Engineer: A tyrosine sits on the helix that this antibody Fv is modelled against. The target is sulfur reduction protein DsrE.

Target sequence: MSKLGILLTTSPENENTNSVIAITESALSLGHEVSIFVMDDGVYNIKHQKFHSLTKKGAKVTVCAYNAEQRSLDKVEGVLFGSQYDLAIIAHESDRFLSFG

Starting Fv: VH: QVQLVQSGAEVKKPGASVKVSCKASGYTFTSYLMHWVRQAPGQGLEWVGWILPKNGVTFYAQKFRGRVTMTRDTSISTAYMELSRLRSDDTAVYYCARIPVTTGPGSYGFDPWGRGTLVTVSS VL: QAVLTQPPSVSGAPGQRVTISCTGSSSNSFRNIPVHWYQQLPGTAPKLLIYENNKRPSGVPDRFSGSKSGTSASLAITGLQAEDEADYYCQSLDVKSDTDVFGGGTQLTVL

Structure prediction before any mutation:
Amino acid sequence: MSKLGILLTTSPENENTNSVIAITESALSLGHEVSIFVMDDGVYNIKHQKFHSLTKKGAKVTVCAYNAEQRSLDKVEGVLFGSQYDLAIIAHESDRFLSFG
Amino acid sequence: QVQLVQSGAEVKKPGASVKVSCKASGYTFTSYLMHWVRQAPGQGLEWVGWILPKNGVTFYAQKFRGRVTMTRDTSISTAYMELSRLRSDDTAVYYCARIPVTTGPGSYGFDPWGRGTLVTVSS
Amino acid sequence: QAVLTQPPSVSGAPGQRVTISCTGSSSNSFRNIPVHWYQQLPGTAPKLLIYENNKRPSGVPDRFSGSKSGTSASLAITGLQAEDEADYYCQSLDVKSDTDVFGGGTQLTVL
Repeated sequence: MSKLGILLTTSPENENTNSVIAITESALSLGHEVSIFVMDDGVYNIKHQKFHSLTKKGAKVTVCAYNAEQRSLDKVEGVLFGSQYDLAIIAHESDRFLSFG
Repeated sequence: QVQLVQSGAEVKKPGASVKVSCKASGYTFTSYLMHWVRQAPGQGLEWVGWILPKNGVTFYAQKFRGRVTMTRDTSISTAYMELSRLRSDDTAVYYCARIPVTTGPGSYGFDPWGRGTLVTVSS
Repeated sequence: QAVLTQPPSVSGAPGQRVTISCTGSSSNSFRNIPVHWYQQLPGTAPKLLIYENNKRPSGVPDRFSGSKSGTSASLAITGLQAEDEADYYCQSLDVKSDTDVFGGGTQLTVL
């Protein structure tokens, strides 16, 4: 099994959100691990219904807590509120890493 | 021995860009974070951000997002930091510094540091 | 103001013990996060002196030690020598701003 890391920095109306969802669902269906870090305007995706549902499908979703606070986003079930440190770990541990900006 | 060798001093005008290099040797370049830290004359240390050379992932301090770009060339074990739209208060010594990736928040210190690159922004 | 507060200066005579404090100004940004210390000799780059609160890298004499309690960290230097005259910075991760932060620095003068 491989580890896929994803960085998402664009808001939900950006086409990237659909791409990340599709890639994540495909990777999970193939038995891969997926870890997604959202930061900057990407933090708004934790409120996007279809994106959030990835947490129920086994994706690990971490949000930059600082960027979420700046944007007045409350905690959301199934999402880890973390830091730049979590991004470093995800990037280092991943077999493949994709950035959507 | 682990070494970080930085590019030479630069003088720039306001509005220009500068790109500082940091060549690493003596360790596996792609497996450690490279941080950038600056120090204005007579002042303290200010963190700019990091790059992971393995895959090019970056994280920038909020203050510098939109003006800083960090890159690397793994074939020559070199990290770069580019700062655009320079202002006089960007005058500083810019250091690169290495840190291992860890499983705990901020659990290791910066070691080693490059000797620094003075960037002077004056009209 | 500053996330990590250090005294601007300390002094001591050769052979004495000095301490340098580093105090977090945010409620929880510092309490469970390690603190690191750096020595910066005049005209040189910082050098890692203490990491993870109290660990010394190879080559750092054991007269340098660190400790941390709650929101306060301390660097102690015993057997003070003229070569210890430098600036000393504490550093940690400010979780609230997701920023690596340094204290303002402490200038040590050896009398």

Analyst: That is Tyr85. Target residues take no prefix, H: and L: mark the antibody's heavy and light chains, and numbering is sequential along each chain. Nothing here is measured; structures and binding outcomes are all computed. Initially, CDR-H3 meets Tyr85, Ile89 and His92, CDR-H2 lies along the helix from Gln84 to His92 and reaches Phe97, and CDR-L3 meets Tyr66, Ser83 and Gln84.

Engineer: What happens with H:G104S and L:S97R together?

Analyst: Predicted binding is improved, and this mutant becomes the running best. In CDR-H3, the glycine's backbone hydrogen bond to Tyr85 goes, and H:Ser104 finds no lasting partner. In CDR-L3, the long L:Arg97 rests against Tyr66, which the serine only grazed, while L:Asp98 leaves that ring. The arginine contact may help, but neither substitution is tested alone.

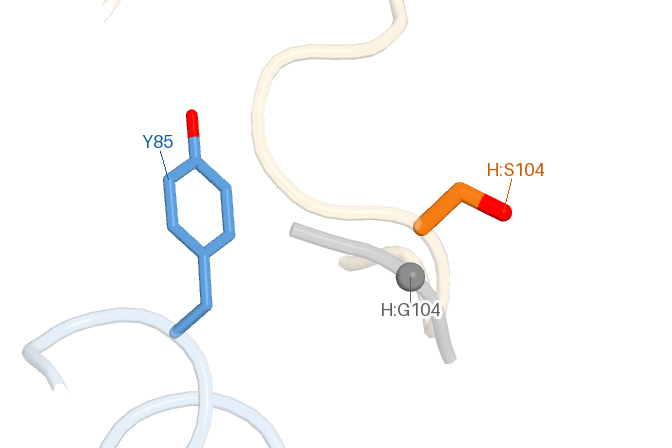
H:G104S beside target Tyr85, with the old residue gray, the new one orange and the target blue. The close-ups each come from a single predicted structure, whose polar contacts are dashed; a bond that most other predictions lack is treated as absent in the text.

Engineer: And L:D98S, in CDR-L3?

Analyst: It underperforms in silico. Serine keeps a hydrogen bond to the Gln84 backbone, but the contact with Ser83 and the bond from its own backbone to Gln84 disappear. H:Gln62 also loses Tyr66. Aspartate probably seats this loop better against the start of the helix.

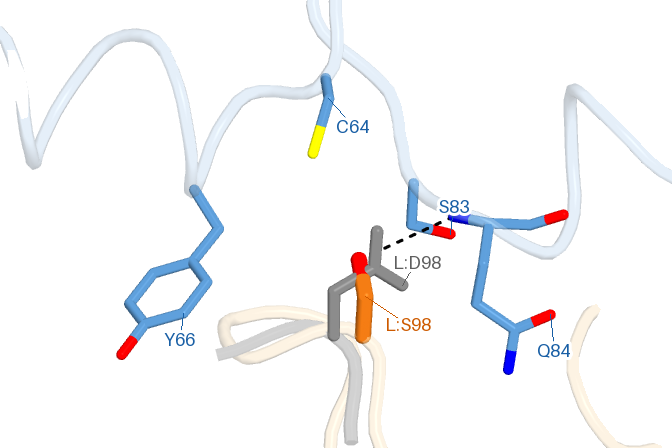
L:D98S with target Cys64, Tyr66, Ser83 and Gln84.

Engineer: What about H:G106P, in CDR-H3?

Analyst: It is predicted to be beneficial and joins the running best. Proline lies against Tyr85, which glycine hardly reached. H:Leu33 and H:His35 now meet that ring too, and H:Ser104 gains a hydrogen bond to Ser83. In exchange, H:Pro105 leaves Tyr85, H:Phe59 leaves Leu87 and H:Gln62 leaves Tyr66. Proline plausibly stiffens the loop while offering the tyrosine a nonpolar surface.

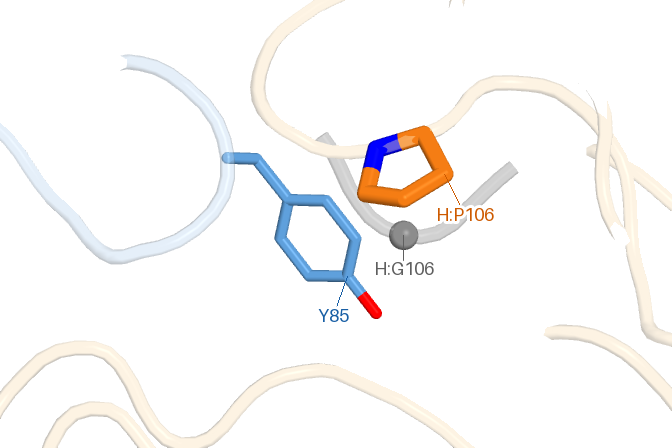
H:G106P beside target Tyr85.

Engineer: How does L:T99S fare?

Analyst: Predicted binding is unchanged, so threonine stays. Either residue only brushes Gln84, suggesting that this CDR-L3 methyl group matters little. A hydrogen bond appears between H:His35 and Tyr85 without evident benefit.

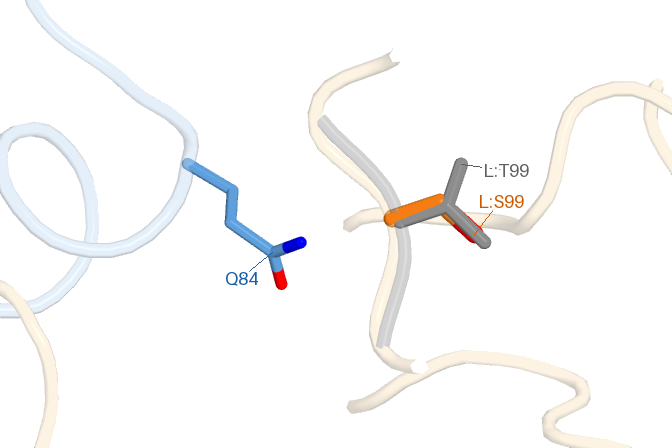
L:T99S near target Gln84.

Engineer: Suppose CDR-H2 takes H:L52I and H:N55S.

Analyst: The pair is predicted to impair binding severely. In the running best, H:Leu52 nestles against Ala91 and His92, while H:Asn55 hydrogen-bonds to the Ala91 backbone and touches Phe97. The mutant cannot be placed reliably, so its contacts are unknown. Isoleucine's earlier branching or serine's shorter reach could spoil the fit.

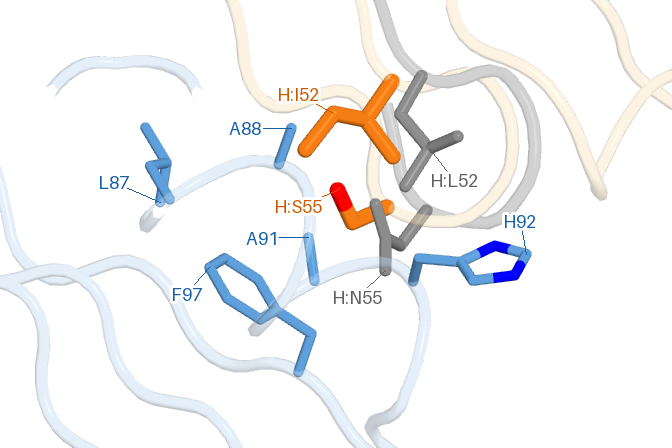
H:L52I and H:N55S laid onto the running best's pose, with target Leu87, Ala88, Ala91, His92 and Phe97.

Engineer: What comes of H:L33P with H:V57I?

Analyst: Predicted binding is greatly reduced. H:Leu33 in CDR-H1 normally contacts Tyr85 and Ala88, and H:Val57 in CDR-H2 fits among Leu87, Ala91 and Phe97. No trustworthy arrangement emerges for the mutant. Proline may distort the backbone, or isoleucine may crowd the hydrophobic patch; their effects cannot be separated.

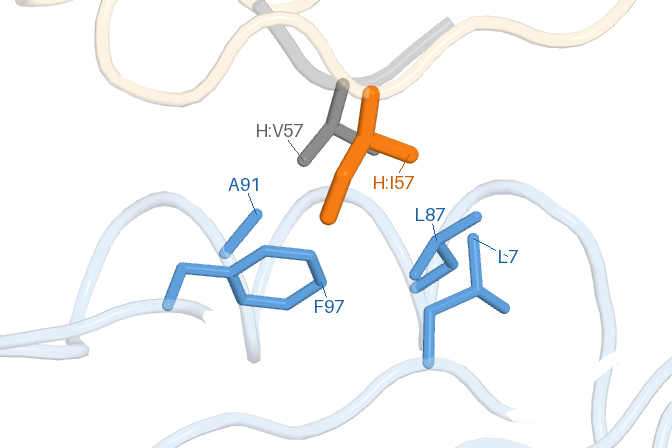
H:V57I overlaid on the running best's pose, with target Leu7, Leu87, Ala91 and Phe97.

Engineer: And H:V101I with L:D100V?

Analyst: This mutant is predicted to be harmful. In CDR-H3, isoleucine keeps valine's contacts with Ile89 and His92 but loses Ala88. In CDR-L3, L:Asp100 lies against Tyr85 and hydrogen-bonds to it, whereas valine merely skims Tyr85 and Gln84. H:Ser104 also sits less closely against Asp86, while L:Arg97 picks up Tyr66. Removing the tyrosine's polar partner is a plausible cause, though it is not isolated.

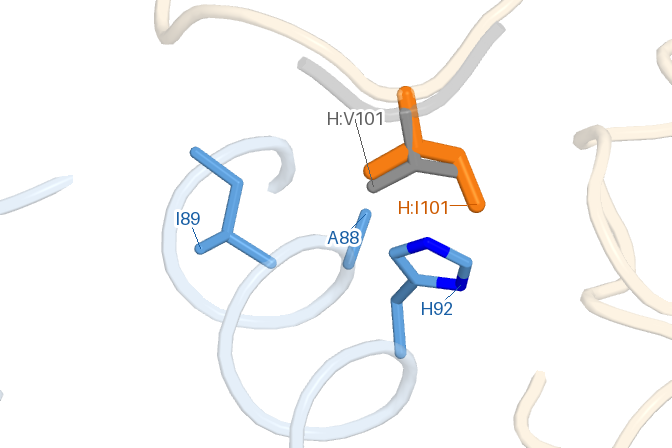
H:V101I with target Ala88, Ile89 and His92.

Engineer: What does H:S104Y do?

Analyst: It is predicted to impair binding. In the running best, H:Ser104 hydrogen-bonds to Ser83 and Asp86 and tucks against Tyr85 and Asp86. Tyrosine manages only a glancing contact with Ser83, and L:Arg97 replaces L:Asp98 against Tyr66. The ring seems too bulky for this polar niche.

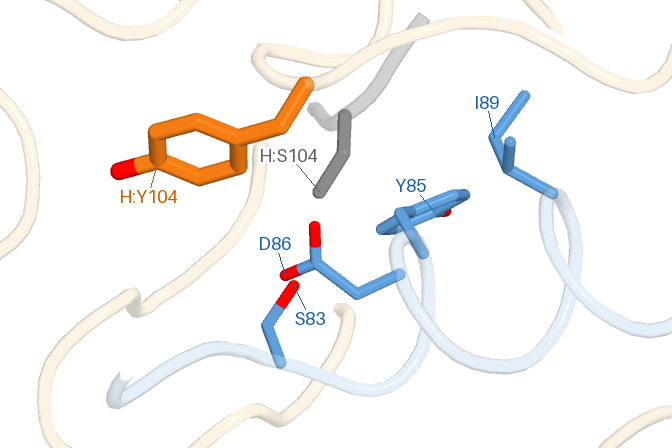
H:S104Y with target Ser83, Tyr85, Asp86 and Ile89.

Engineer: How about H:S31D, in CDR-H1?

Analyst: It is predicted to be neutral and is not kept. Serine and aspartate both scarcely reach His92, so the added charge probably stays at the rim. L:Arg97 gains contact with Tyr66, to no apparent effect.

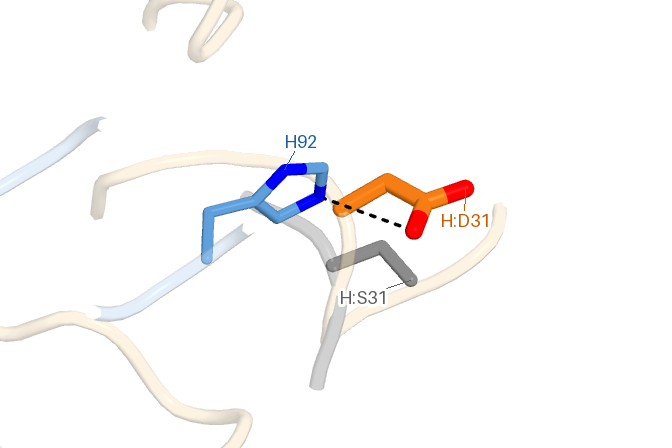
H:S31D near target His92.

Engineer: And H:T58S, in CDR-H2?

Analyst: Predicted binding is essentially unchanged, and the running best stands. Both side chains make only marginal contact with Leu87, so dropping the methyl group appears to remove little from the interface.

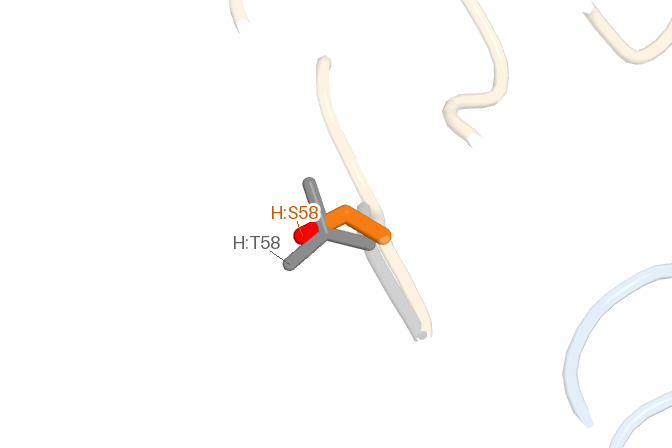
H:T58S, with no target residue close enough to be drawn.

Engineer: What about H:W50L, in the same loop?

Analyst: It is predicted to be strongly deleterious. Tryptophan hydrogen-bonds to Gln84 and spreads across Gln84, Leu87 and Ala88. Leucine retains only contact with Gln84, without the bond. Further along, H:Lys54 loses its bond to the Ser94 backbone and H:Asn55 leaves Phe97. The broad indole, with its NH donor, seems to anchor the whole loop.

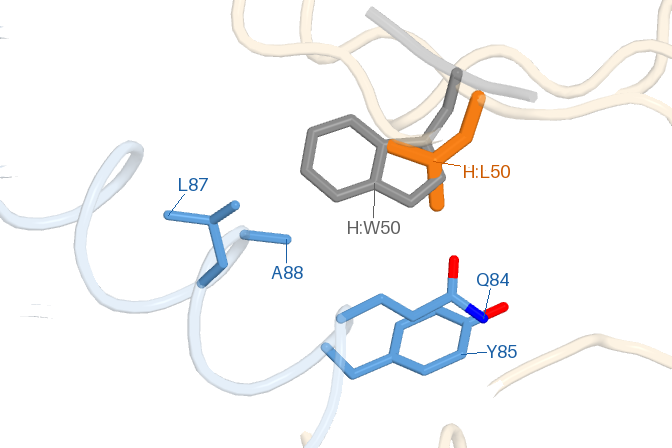
H:W50L with target Gln84, Tyr85, Leu87 and Ala88.

Engineer: How does H:V101Y compare?

Analyst: It is predicted to be harmless, though it is not carried forward. Valine's contacts with Ala88, Ile89 and His92 vanish, tyrosine makes no stable ones, and H:Ser104 loses its bond to Ser83. However, the H:Ser31 backbone now bonds to His92, and H:Thr102 meets Ala88. The neighbours may compensate.

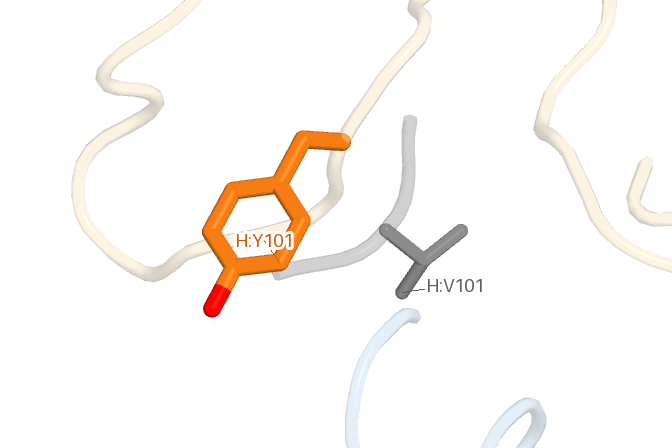
H:V101Y, with the earlier binder laid onto the new pose and no target residue near enough to be drawn.

Engineer: And H:V101I paired with L:L93K?

Analyst: That combination underperforms in silico. Isoleucine again holds Ile89 and His92 but loses Ala88. In CDR-L3, lysine trades leucine's nonpolar contact with Tyr85 for a hydrogen bond to Ser83. H:Ser104 loosens against Asp86, and L:Arg97 gains Tyr66. Both mutants containing H:V101I also take a partner from Tyr85, so either change could be responsible.

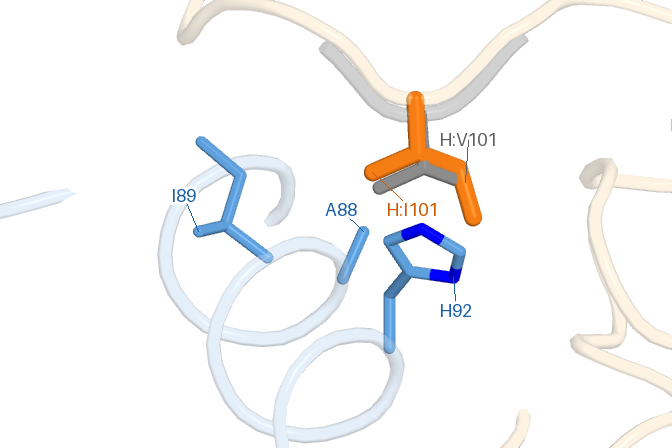
H:V101I beside target Ala88, Ile89 and His92.

Engineer: What happens with H:L52E?

Analyst: Predicted binding is sharply reduced. The mutant has no dependable placement from which to read contacts. Leucine covers Ala91 and His92, and burying a carboxylate against alanine's methyl group would probably be costly.

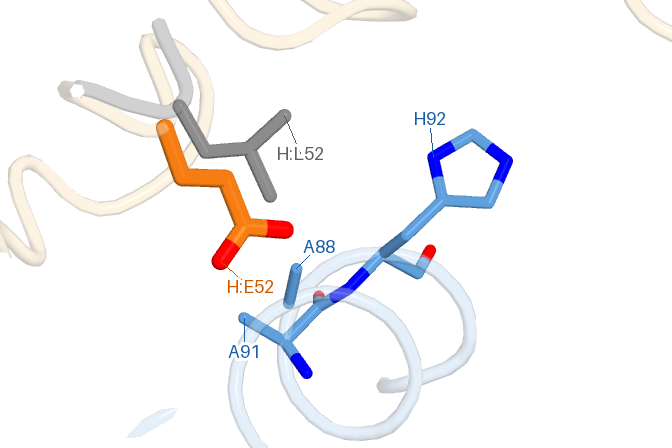
H:L52E laid onto the running best's pose, with target Ala88, Ala91 and His92.

Engineer: And H:L33D with H:V57Y?

Analyst: Together they are predicted to be very harmful, and the binding geometry becomes uncertain. Aspartate puts a charge where leucine meets Tyr85 and Ala88, while tyrosine adds bulk where valine fits against Leu87, Ala91 and Phe97. Either could disrupt the interface, but these positions again change together.

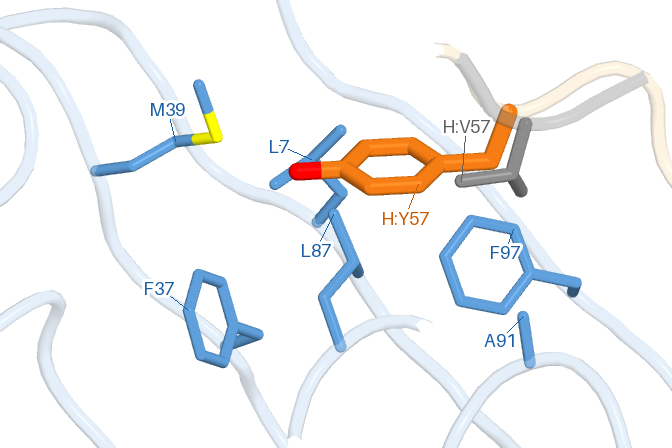
H:V57Y overlaid on the running best's pose, with target Leu7, Phe37, Met39, Leu87, Ala91 and Phe97.

Engineer: What about H:S104T with L:L93I?

Analyst: The pair is predicted to be neutral, so the running best stays. Threonine gives up serine's hydrogen bonds to Ser83 and Asp86 but leans on Tyr85 and Ile89. Isoleucine preserves leucine's contact with Tyr85. L:Arg97 gains Tyr66, and L:Asp100 bonds to Gln84. The new contacts may offset the lost ones.

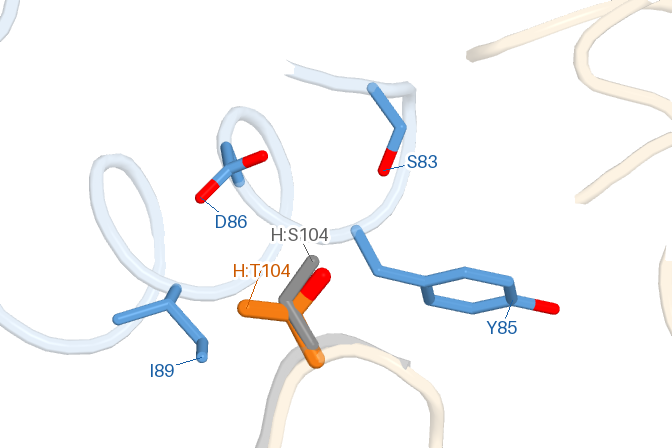
H:S104T with target Ser83, Tyr85, Asp86 and Ile89.

Engineer: Which design is best overall?

Analyst: The one carrying H:G104S, H:G106P and L:S97R. It far outperforms the starting Fv in silico, and its interface is predicted with confidence, although L:Arg97 is not among its steady contacts.

Final Fv: VH: QVQLVQSGAEVKKPGASVKVSCKASGYTFTSYLMHWVRQAPGQGLEWVGWILPKNGVTFYAQKFRGRVTMTRDTSISTAYMELSRLRSDDTAVYYCARIPVTTSPPSYGFDPWGRGTLVTVSS VL: QAVLTQPPSVSGAPGQRVTISCTGSSSNSFRNIPVHWYQQLPGTAPKLLIYENNKRPSGVPDRFSGSKSGTSASLAITGLQAEDEADYYCQSLDVKRDTDVFGGGTQLTVL

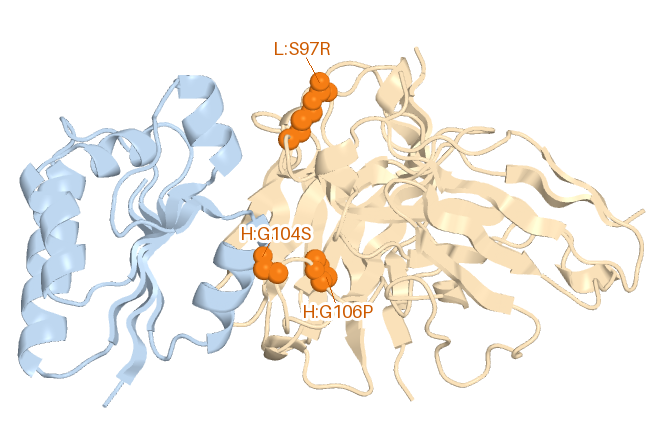
The whole final complex, with the target pale blue, the binder pale orange and the side chains that differ from the start as orange spheres.

Engineer: So what does this target want from a binder?

Analyst: The predictions favor a close, largely nonpolar fit along the helix from Gln84 to His92. Single substitutions support a broad, hydrogen-bonding aromatic at H:Trp50, a hydrophobic side chain at H:Leu52, and aspartate over serine at L:Asp98. Paired substitutions suggest, less firmly, keeping aliphatic H:Leu33 and H:Val57 and the amide of H:Asn55.

Around Tyr85, they favor an enclosure formed by H:Pro106, H:Leu33, H:His35 and L:Leu93, with L:Asp100 as a polar partner and a small residue like H:Ser104 alongside. H:Ser31, H:Thr58 and L:Thr99 tolerate the modest changes tried, and H:Val101 accepts tyrosine. The predictions argue against shrinking H:Trp50, putting a bulky ring in place of H:Ser104, introducing charge at the nonpolar contacts, or stripping Tyr85 of its partners.